An exposed leucine near the end of a helix lies at the middle of the site discussed here, flanked by charged and polar side chains. It belongs to an ArsR family transcriptional regulator, and the binder designed against it is a nanobody (VHH) of 122 residues. The structures and every effect on binding below are computed predictions, plausible perhaps, but never measured.

Target sequence: MNDYKNQILEILKNSEQPMDVEKIREAAGIGNWNTALKHLLELKLQGIIEGQKTTKSWVFWIKKEASER

Starting nanobody: QVQLQESGGGLVQAGGSLRLSCAASGNISRVLIMGWYRQAPGKEREFVASIDSDGITKYADSVKGRFTISRDNAKNTVYLQMNSLKPEDTAVYYCAVVAEGYDSDEPYQDYWGQGTQVTVSS

The predicted pose of the binder on its target:
């Protein structure tokens, strides 16, 4: 798992709300939106985080209690 | 456009084995990670296994030691070898991939198969 994936996990662990890709990108210091999405979708497919596609983007979160999907 | 074709599901006795396959085809420039999910009647869909482009695997605790994921990068195909099957493994199994198309403006996307039924009888 690379540095960005670890940073993303820390950011999501500390968030009380689902976060969109751009906010995650900025917080993790990732320069490219599609690079952030790449890591997020890898983490989602691995079952580590949850995510939901929106009209133009995605929101992601880590289960803390029973979460909505 | 990317298409996923699943195969290998069916009915099997407890203790038996099945091998699922899923081939990704279409406008694909890069397949990053491939995996399997399953959904049993009345339950939420759950992660089963994944394999990334470096071959690093991850498994749900409920299948560790019984299921083995593998991939053939030349064919963009992922496999799930399921051994020592239990009635609790009965579910629709979904193939999933994260991939990039040939069109340079397309972001990474996840793609999902239609699912294949696995039924394990006691």
């Amino acid at each position: 798992m690379n540095d960005y994936k670890n940073q993303i996990l820390e950011i999501l662990k500390n968030s009380e709300q689902p976060m969109d890709v751009e906010k995650i990108r900025e917080a993790a210091g990732i320069g490219n939106w599609n690079t952030a999405l790449k890591h997020l979708l890898e983490l989602k497919l691995q079952g580590i985080i949850e995510g939901q596609k929106t009209t133009k983007s995605w929101v992601f979160w880590i289960k803390k209690e029973a979460s909505e999907r | 456009q990317v298409q996923l074709q699943e195969s290998g599901g069916g009915l099997v006795q407890a203790g038996g084995s099945l091998r699922l396959s899923c081939a990704a085809s279409g406008n694909i420039s890069r397949v990053l990670i491939m995996g399997w999910y399953r959904q049993a009647p009345g339950k939420e869909r759950e992660f089963v296994a994944s394999i990334d482009s470096d071959g690093i695997t991850k498994y749900a605790d409920s299948v560790k030691g019984r299921f083995t994921i593998s991939r053939d990068n030349a064919k963009n195909t992922v496999y799930l070898q399921m051994n020592s099957l239990k009635p609790e493994d009965t579910a629709v199994y979904y193939c999933a991939v994260v991939a990039e198309g040939y069109d340079s403006d397309e972001p990474y996307q996840d793609y999902w198969g239609q699912g294949t039924q696995v039924t394990v009888s006691s």

Residues are numbered sequentially along each chain, without an antibody numbering scheme. The central leucine is target L45. Its helix also presents N34, L37, K38, L41, E42, K44 and Q46, with G47 and I48 in the following loop and W58 on a nearby strand. The nanobody meets this surface with its three CDRs and part of its framework. All mutations are in the binder, and each mutant is compared with the parent, meaning the best design up to that point.

V98T changes a CDR3 valine that rests against target L41 and L45. The mutation is predicted to be severely damaging, and the nanobody no longer settles into a reliable position on the target. Threonine has nearly the shape of valine but trades a methyl for a hydroxyl. The likely problem is burying that polar group against leucines, which offer it no hydrogen bond.

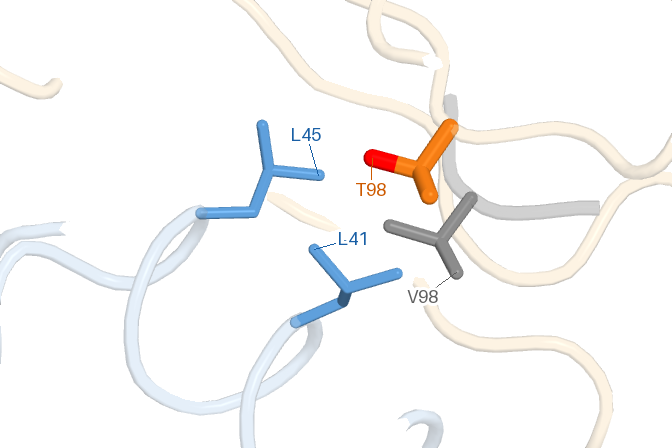
V98T beside target L41 and L45, with the old side chain in gray, the new one in orange and target residues in blue. In every panel, a dashed line is a polar contact in that particular model; the text counts only contacts that most of the models share.

V98I lengthens the same valine, again at target L41 and L45, while keeping it nonpolar. The prediction is that this is highly damaging. The isoleucine still touches both leucines and also reaches target E42, so lost contacts do not explain the result. The space may simply be too tight for another carbon.

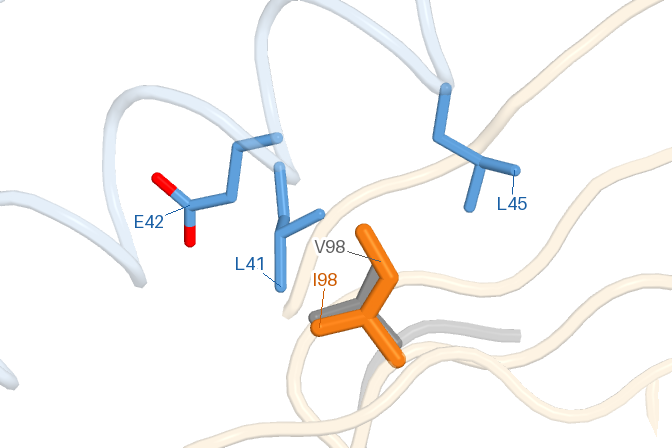
V98I with target L41, E42 and L45.

I33V shortens a CDR1 side chain that lies against target E42, L45 and Q46. It is predicted to be advantageous and becomes the parent. The valine keeps E42 and L45 and lets go of Q46. Elsewhere, binder V98 now reaches target E42, binder P107 meets target N34 and binder W112 meets target L45, although the backbone of binder Y108 loses its hydrogen bond to N34. A smaller side chain plausibly lets the surrounding residues settle closer to the helix.

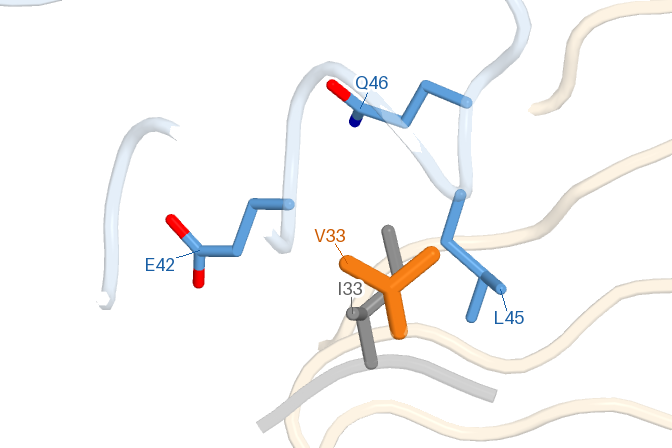
I33V with target E42, L45 and Q46.

In Q109Y, a CDR3 glutamine that only grazes target L41 becomes a tyrosine. This mutant is predicted to be damaging. The ring finds a new partner in target K53, outside the main helical patch. The contacts give no clear reason for the loss, but they show that reaching more of the target does not ensure a better design.

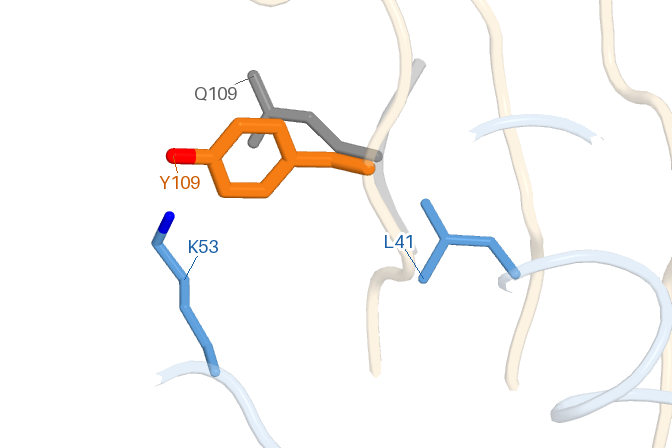
Q109Y with target L41 and K53.

V33L+V98S alters both valines at the center, binder V33 on target E42 and L45, and binder V98 on those residues and L41. Together the mutations are predicted to be severely damaging, and no dependable binding arrangement emerges. Serine would put a hydroxyl against the leucines, as threonine did, while leucine adds bulk where trimming helped. Either could be responsible.

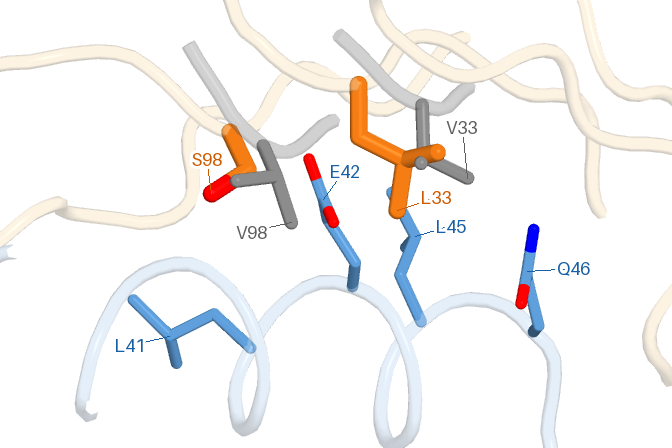
V33L+V98S with target L41, E42, L45 and Q46.

A96F+D110W brings large aromatic rings into CDR3. Binder A96 touches target L45, and binder D110 forms a salt bridge with target K44 and lies against target W58. The predicted effect is very damaging, with the nanobody's placement left uncertain. An alanine already in contact with L45 probably has little room to grow, though the tryptophan may contribute as well.

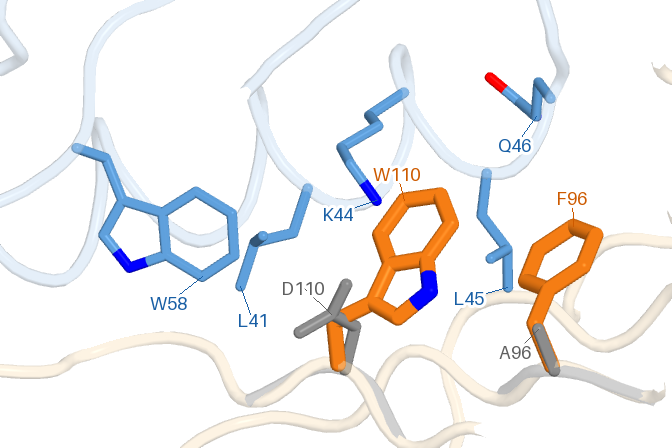
A96F+D110W laid onto the parent's pose, with target L41, K44, L45, Q46 and W58.

D52T+Y108V replaces a CDR2 aspartate that just brushes target Q46 and a CDR3 tyrosine that lies along target N34 and K38. This pair is predicted to be strongly damaging. The threonine sits against Q46, while the valine touches target L37 and K38 and hydrogen bonds to N34 through its backbone. Binder V98 loses target E42, and binder P107 loses N34. Removing the ring may shift CDR3 on the helix, but this mutant alone cannot separate the two mutations.

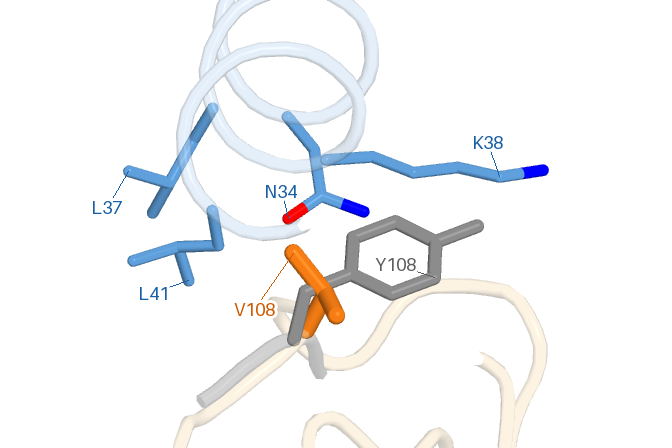
Y108V with target N34, L37, K38 and L41.

D110L puts a leucine in place of the aspartate that pairs with target K44 and touches target W58. The change is predicted to be advantageous, so the parent now carries I33V+D110L. The salt bridge is gone, and the leucine lies against target K44, L45 and W58, while binder W112 loses its contact with L45. A lysine has a long hydrocarbon stem beneath its charge, and here that stem forms a greasy patch with the leucine and tryptophan. Covering the patch is probably worth more than a salt bridge that competes with water.

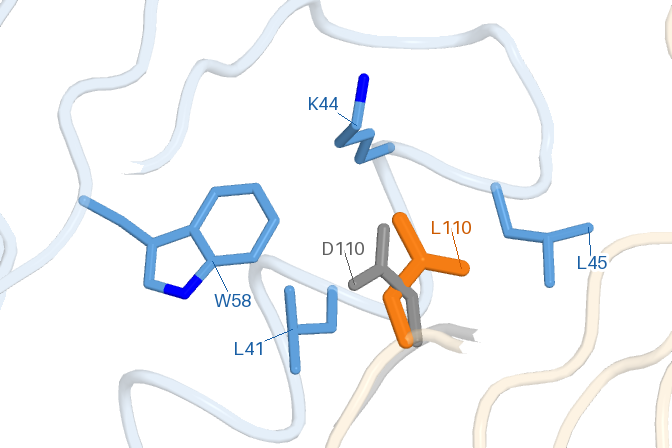
D110L with target L41, K44, L45 and W58.

Y108F removes the hydroxyl from the tyrosine on target N34 and K38. It is predicted to be tolerated, with no real gain or loss, and the parent keeps its tyrosine. Phenylalanine touches the same residues, which suggests that the ring does the work and the hydroxyl adds little.

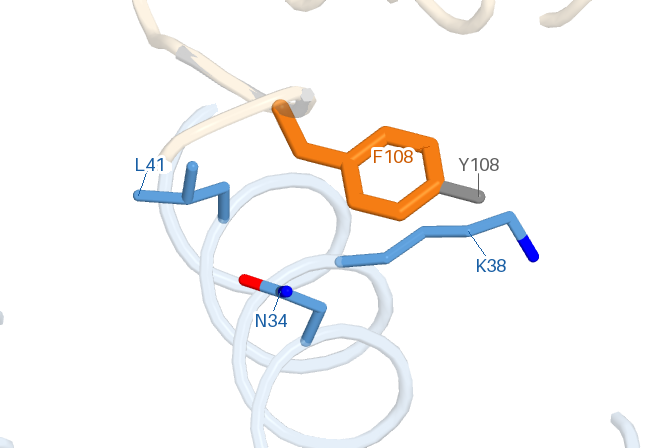
Y108F with target N34, K38 and L41.

D105G strips the side chain from a CDR3 aspartate that makes only glancing contact with target N34. The predicted result is severely damaging. The glycine has no lasting contact with the target, and binder V98 loses target E42. Such small changes hardly account for so large an effect. The aspartate may help hold the shape of CDR3, which a flexible glycine would loosen.

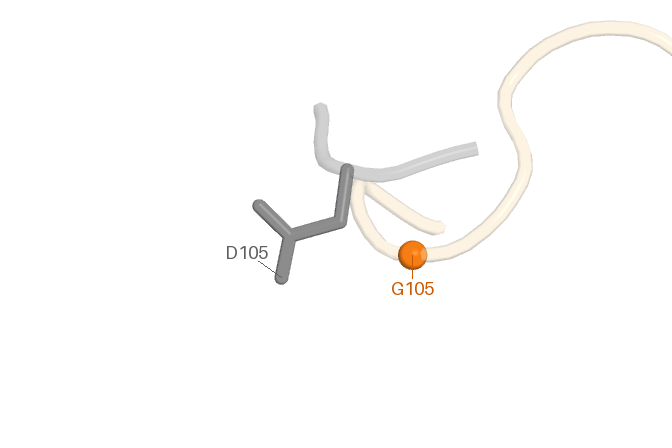
D105G, with no target residue close enough to be drawn.

K58R+G101I changes a CDR2 lysine that touches target I48 and a CDR3 glycine that has no steady contact with the target. The combination is predicted to be advantageous, and both mutations join the parent. The arginine stays on I48 and donates a hydrogen bond to the backbone of target Q46, at the end of the helix, where free carbonyls suit a positive donor. The isoleucine still makes no steady contact, though it could stiffen its loop. Credit cannot be divided from this mutant alone.

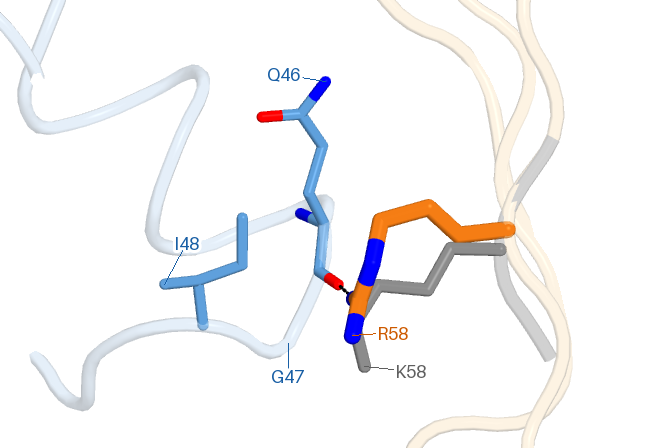
K58R with target Q46, G47 and I48.

Y108E offers a negative charge in place of the ring that lies on target N34 and K38. This is predicted to be highly damaging. The glutamate touches K38 without forming a salt bridge, and the contact with N34 disappears. Taken with the phenylalanine and valine mutants, the result suggests that a broad, flat side chain matters more here than a charge complementary to the lysine.

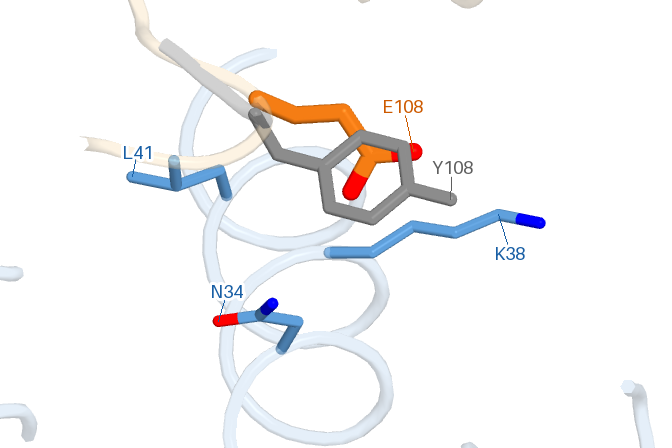
Y108E with target N34, K38 and L41.

L32F+S50R enlarges binder L32, which touches target K38 from CDR1, and binder S50, which touches target Q46 from CDR2. The mutant is predicted to be severely damaging and has no well-defined position on the target. Crowding is a reasonable guess, particularly where a long arginine replaces a serine already in contact, but neither mutation is tested separately.

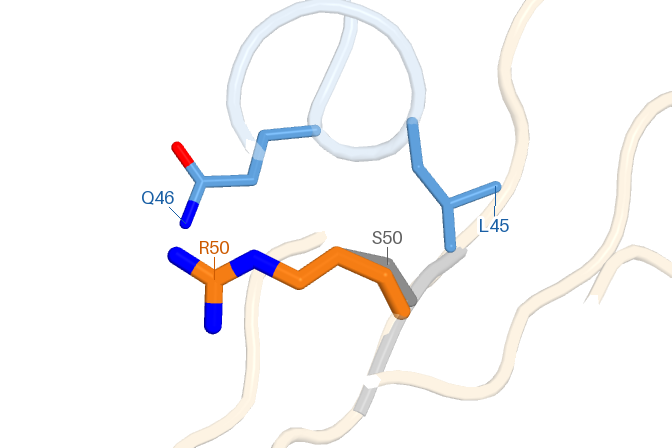
S50R with target L45 and Q46.

R58W+L110D replaces the arginine at target I48 and the Q46 backbone, and returns aspartate to position 110, where the leucine in this parent touches target K44 and L45. A strongly damaging effect is predicted. The new tryptophan leans on Q46 but loses the hydrogen bond and I48. The aspartate restores the salt bridge to K44 and touches target L41 instead of L45, while binder V98 loses target E42. The result agrees with the earlier preference for leucine at 110, although the tryptophan may share the blame.

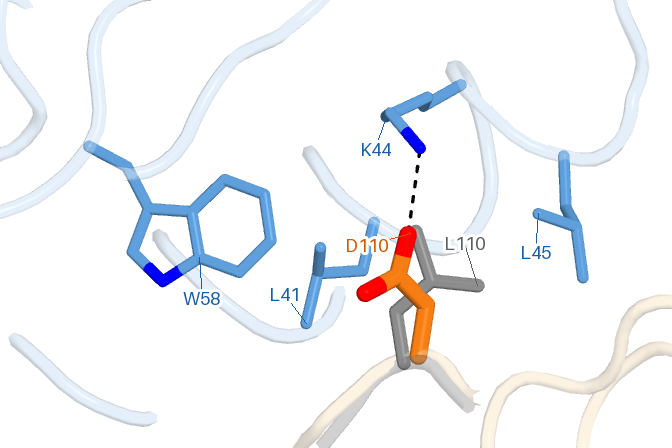
L110D with target L41, K44, L45 and W58.

R58K restores the original lysine where the arginine touches target I48 and bonds to the backbone of target Q46. The reversion is predicted to be tolerated, leaving the design about level, and the parent retains arginine. The lysine now makes the same hydrogen bond and the same contact with I48, so either basic residue appears to serve. Because this mutant still carries I101, the earlier gain from K58R+G101I probably owes more to G101I, perhaps through the shape of CDR3.

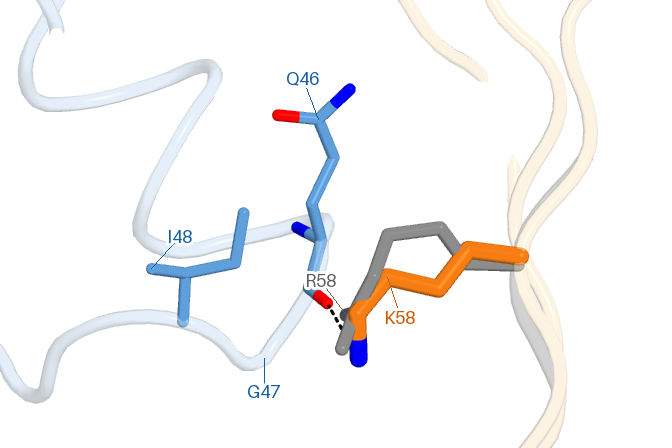
R58K with target Q46, G47 and I48.

D52T now appears alone, at the aspartate on the fringe of target Q46. Its predicted effect is neutral, and it is not carried forward. The threonine likewise only skims Q46, as fits a peripheral position. The parent has changed since D52T+Y108V, but this result points to Y108V as the likelier cause of that loss.

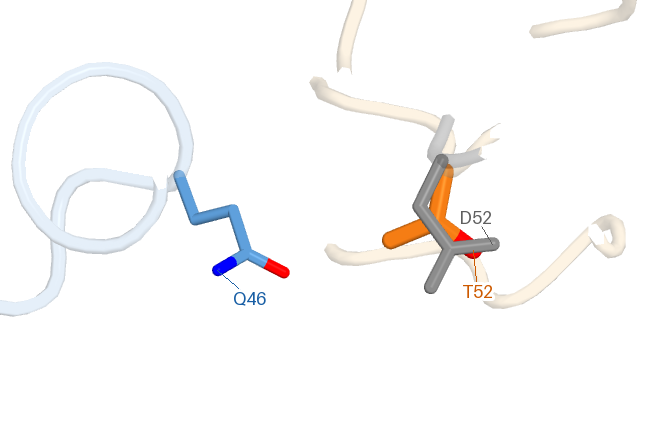
D52T with target Q46.

V33T+D105G combines a polar substitute for the valine on target E42 and L45 with removal of the aspartate that grazes target N34. It is predicted to be damaging. The threonine keeps both contacts and adds a hydrogen bond to E42, while the glycine again stays clear of the target. D105G was harmful alone and could explain the loss. The drop is milder this time, but with a different parent that does not establish a benefit from the threonine.

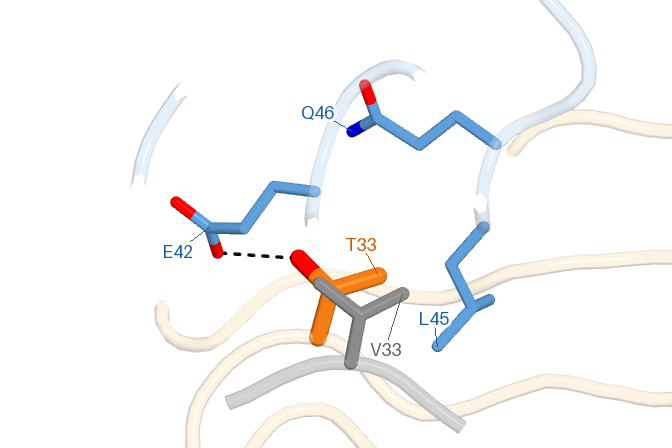
V33T with target E42, L45 and Q46.

G35I adds a branched side chain to a CDR1 glycine that only just meets target L45. This mutation is predicted to be severely damaging, and the complex no longer takes a reliable form. The absence of a side chain probably leaves the space that L45 occupies, so filling it would push the target away.

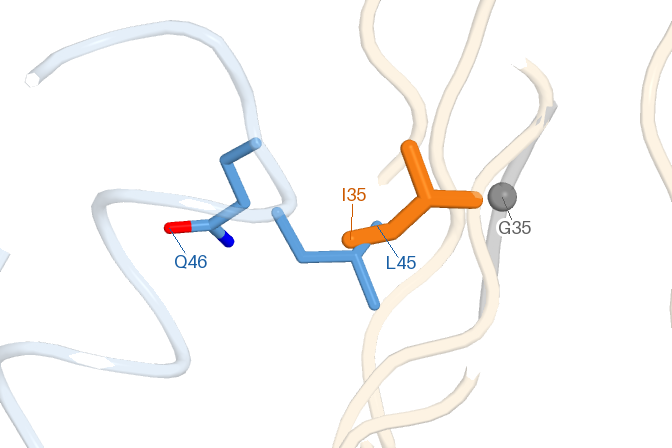
G35I laid onto the parent's pose, with target L45 and Q46.

V98M puts a long, flexible side chain in place of the valine on target L41, E42 and L45. The prediction is strongly damaging. The methionine touches target K38, L41 and E42 but loses L45. Binder R30 also moves away from the like charge of K38, which evidently does not compensate. As with isoleucine, a larger nonpolar residue seems to fit this space poorly.

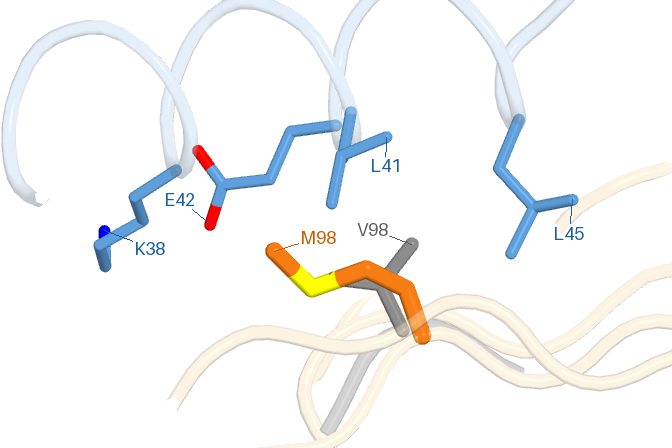
V98M with target K38, L41, E42 and L45.

The best design overall is I33V+K58R+G101I+D110L. It is predicted to be a large improvement on the starting nanobody, with a confidently modelled interface.

Final nanobody: QVQLQESGGGLVQAGGSLRLSCAASGNISRVLVMGWYRQAPGKEREFVASIDSDGITRYADSVKGRFTISRDNAKNTVYLQMNSLKPEDTAVYYCAVVAEIYDSDEPYQLYWGQGTQVTVSS

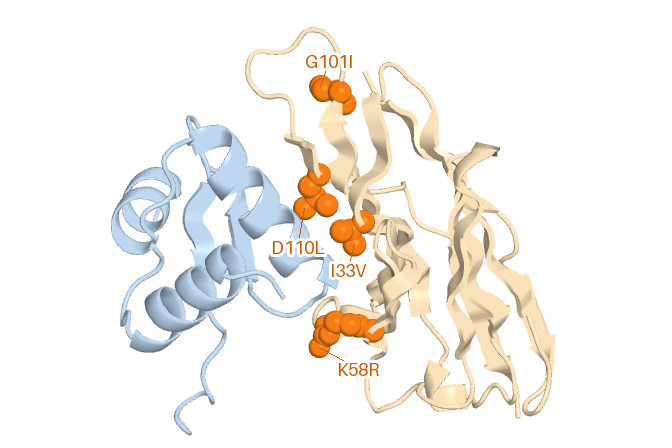
The final complex, with the target in pale blue, the binder in pale orange and side chains that differ from the start as orange spheres.

For this target, the predictions favor a close, mostly nonpolar fit around L45, made from compact side chains. Binder V33, A96 and V98 surround that leucine, and G35 appears to leave room for it. Position 98 is especially strict, with valine preferred over every larger or more polar replacement tried. At binder position 110, leucine against target K44 and L45 is favored over a salt bridge.

Around this core, the predictions favor an aromatic ring at binder position 108 for target N34 and K38, and accept arginine or lysine at 58 for target I48 and the Q46 backbone. The framework also contributes in the model, though it was not varied: binder Y37 bonds to the backbone of target K44 and L45, binder F47 covers target Q46 and G47, and binder E44 pairs with target K63. Binder D105 and probably I101 are worth keeping despite little or no target contact. The changes to avoid are extra bulk near L45, a hydroxyl against the target's leucines, loss of the ring at 108 and glycine at 105.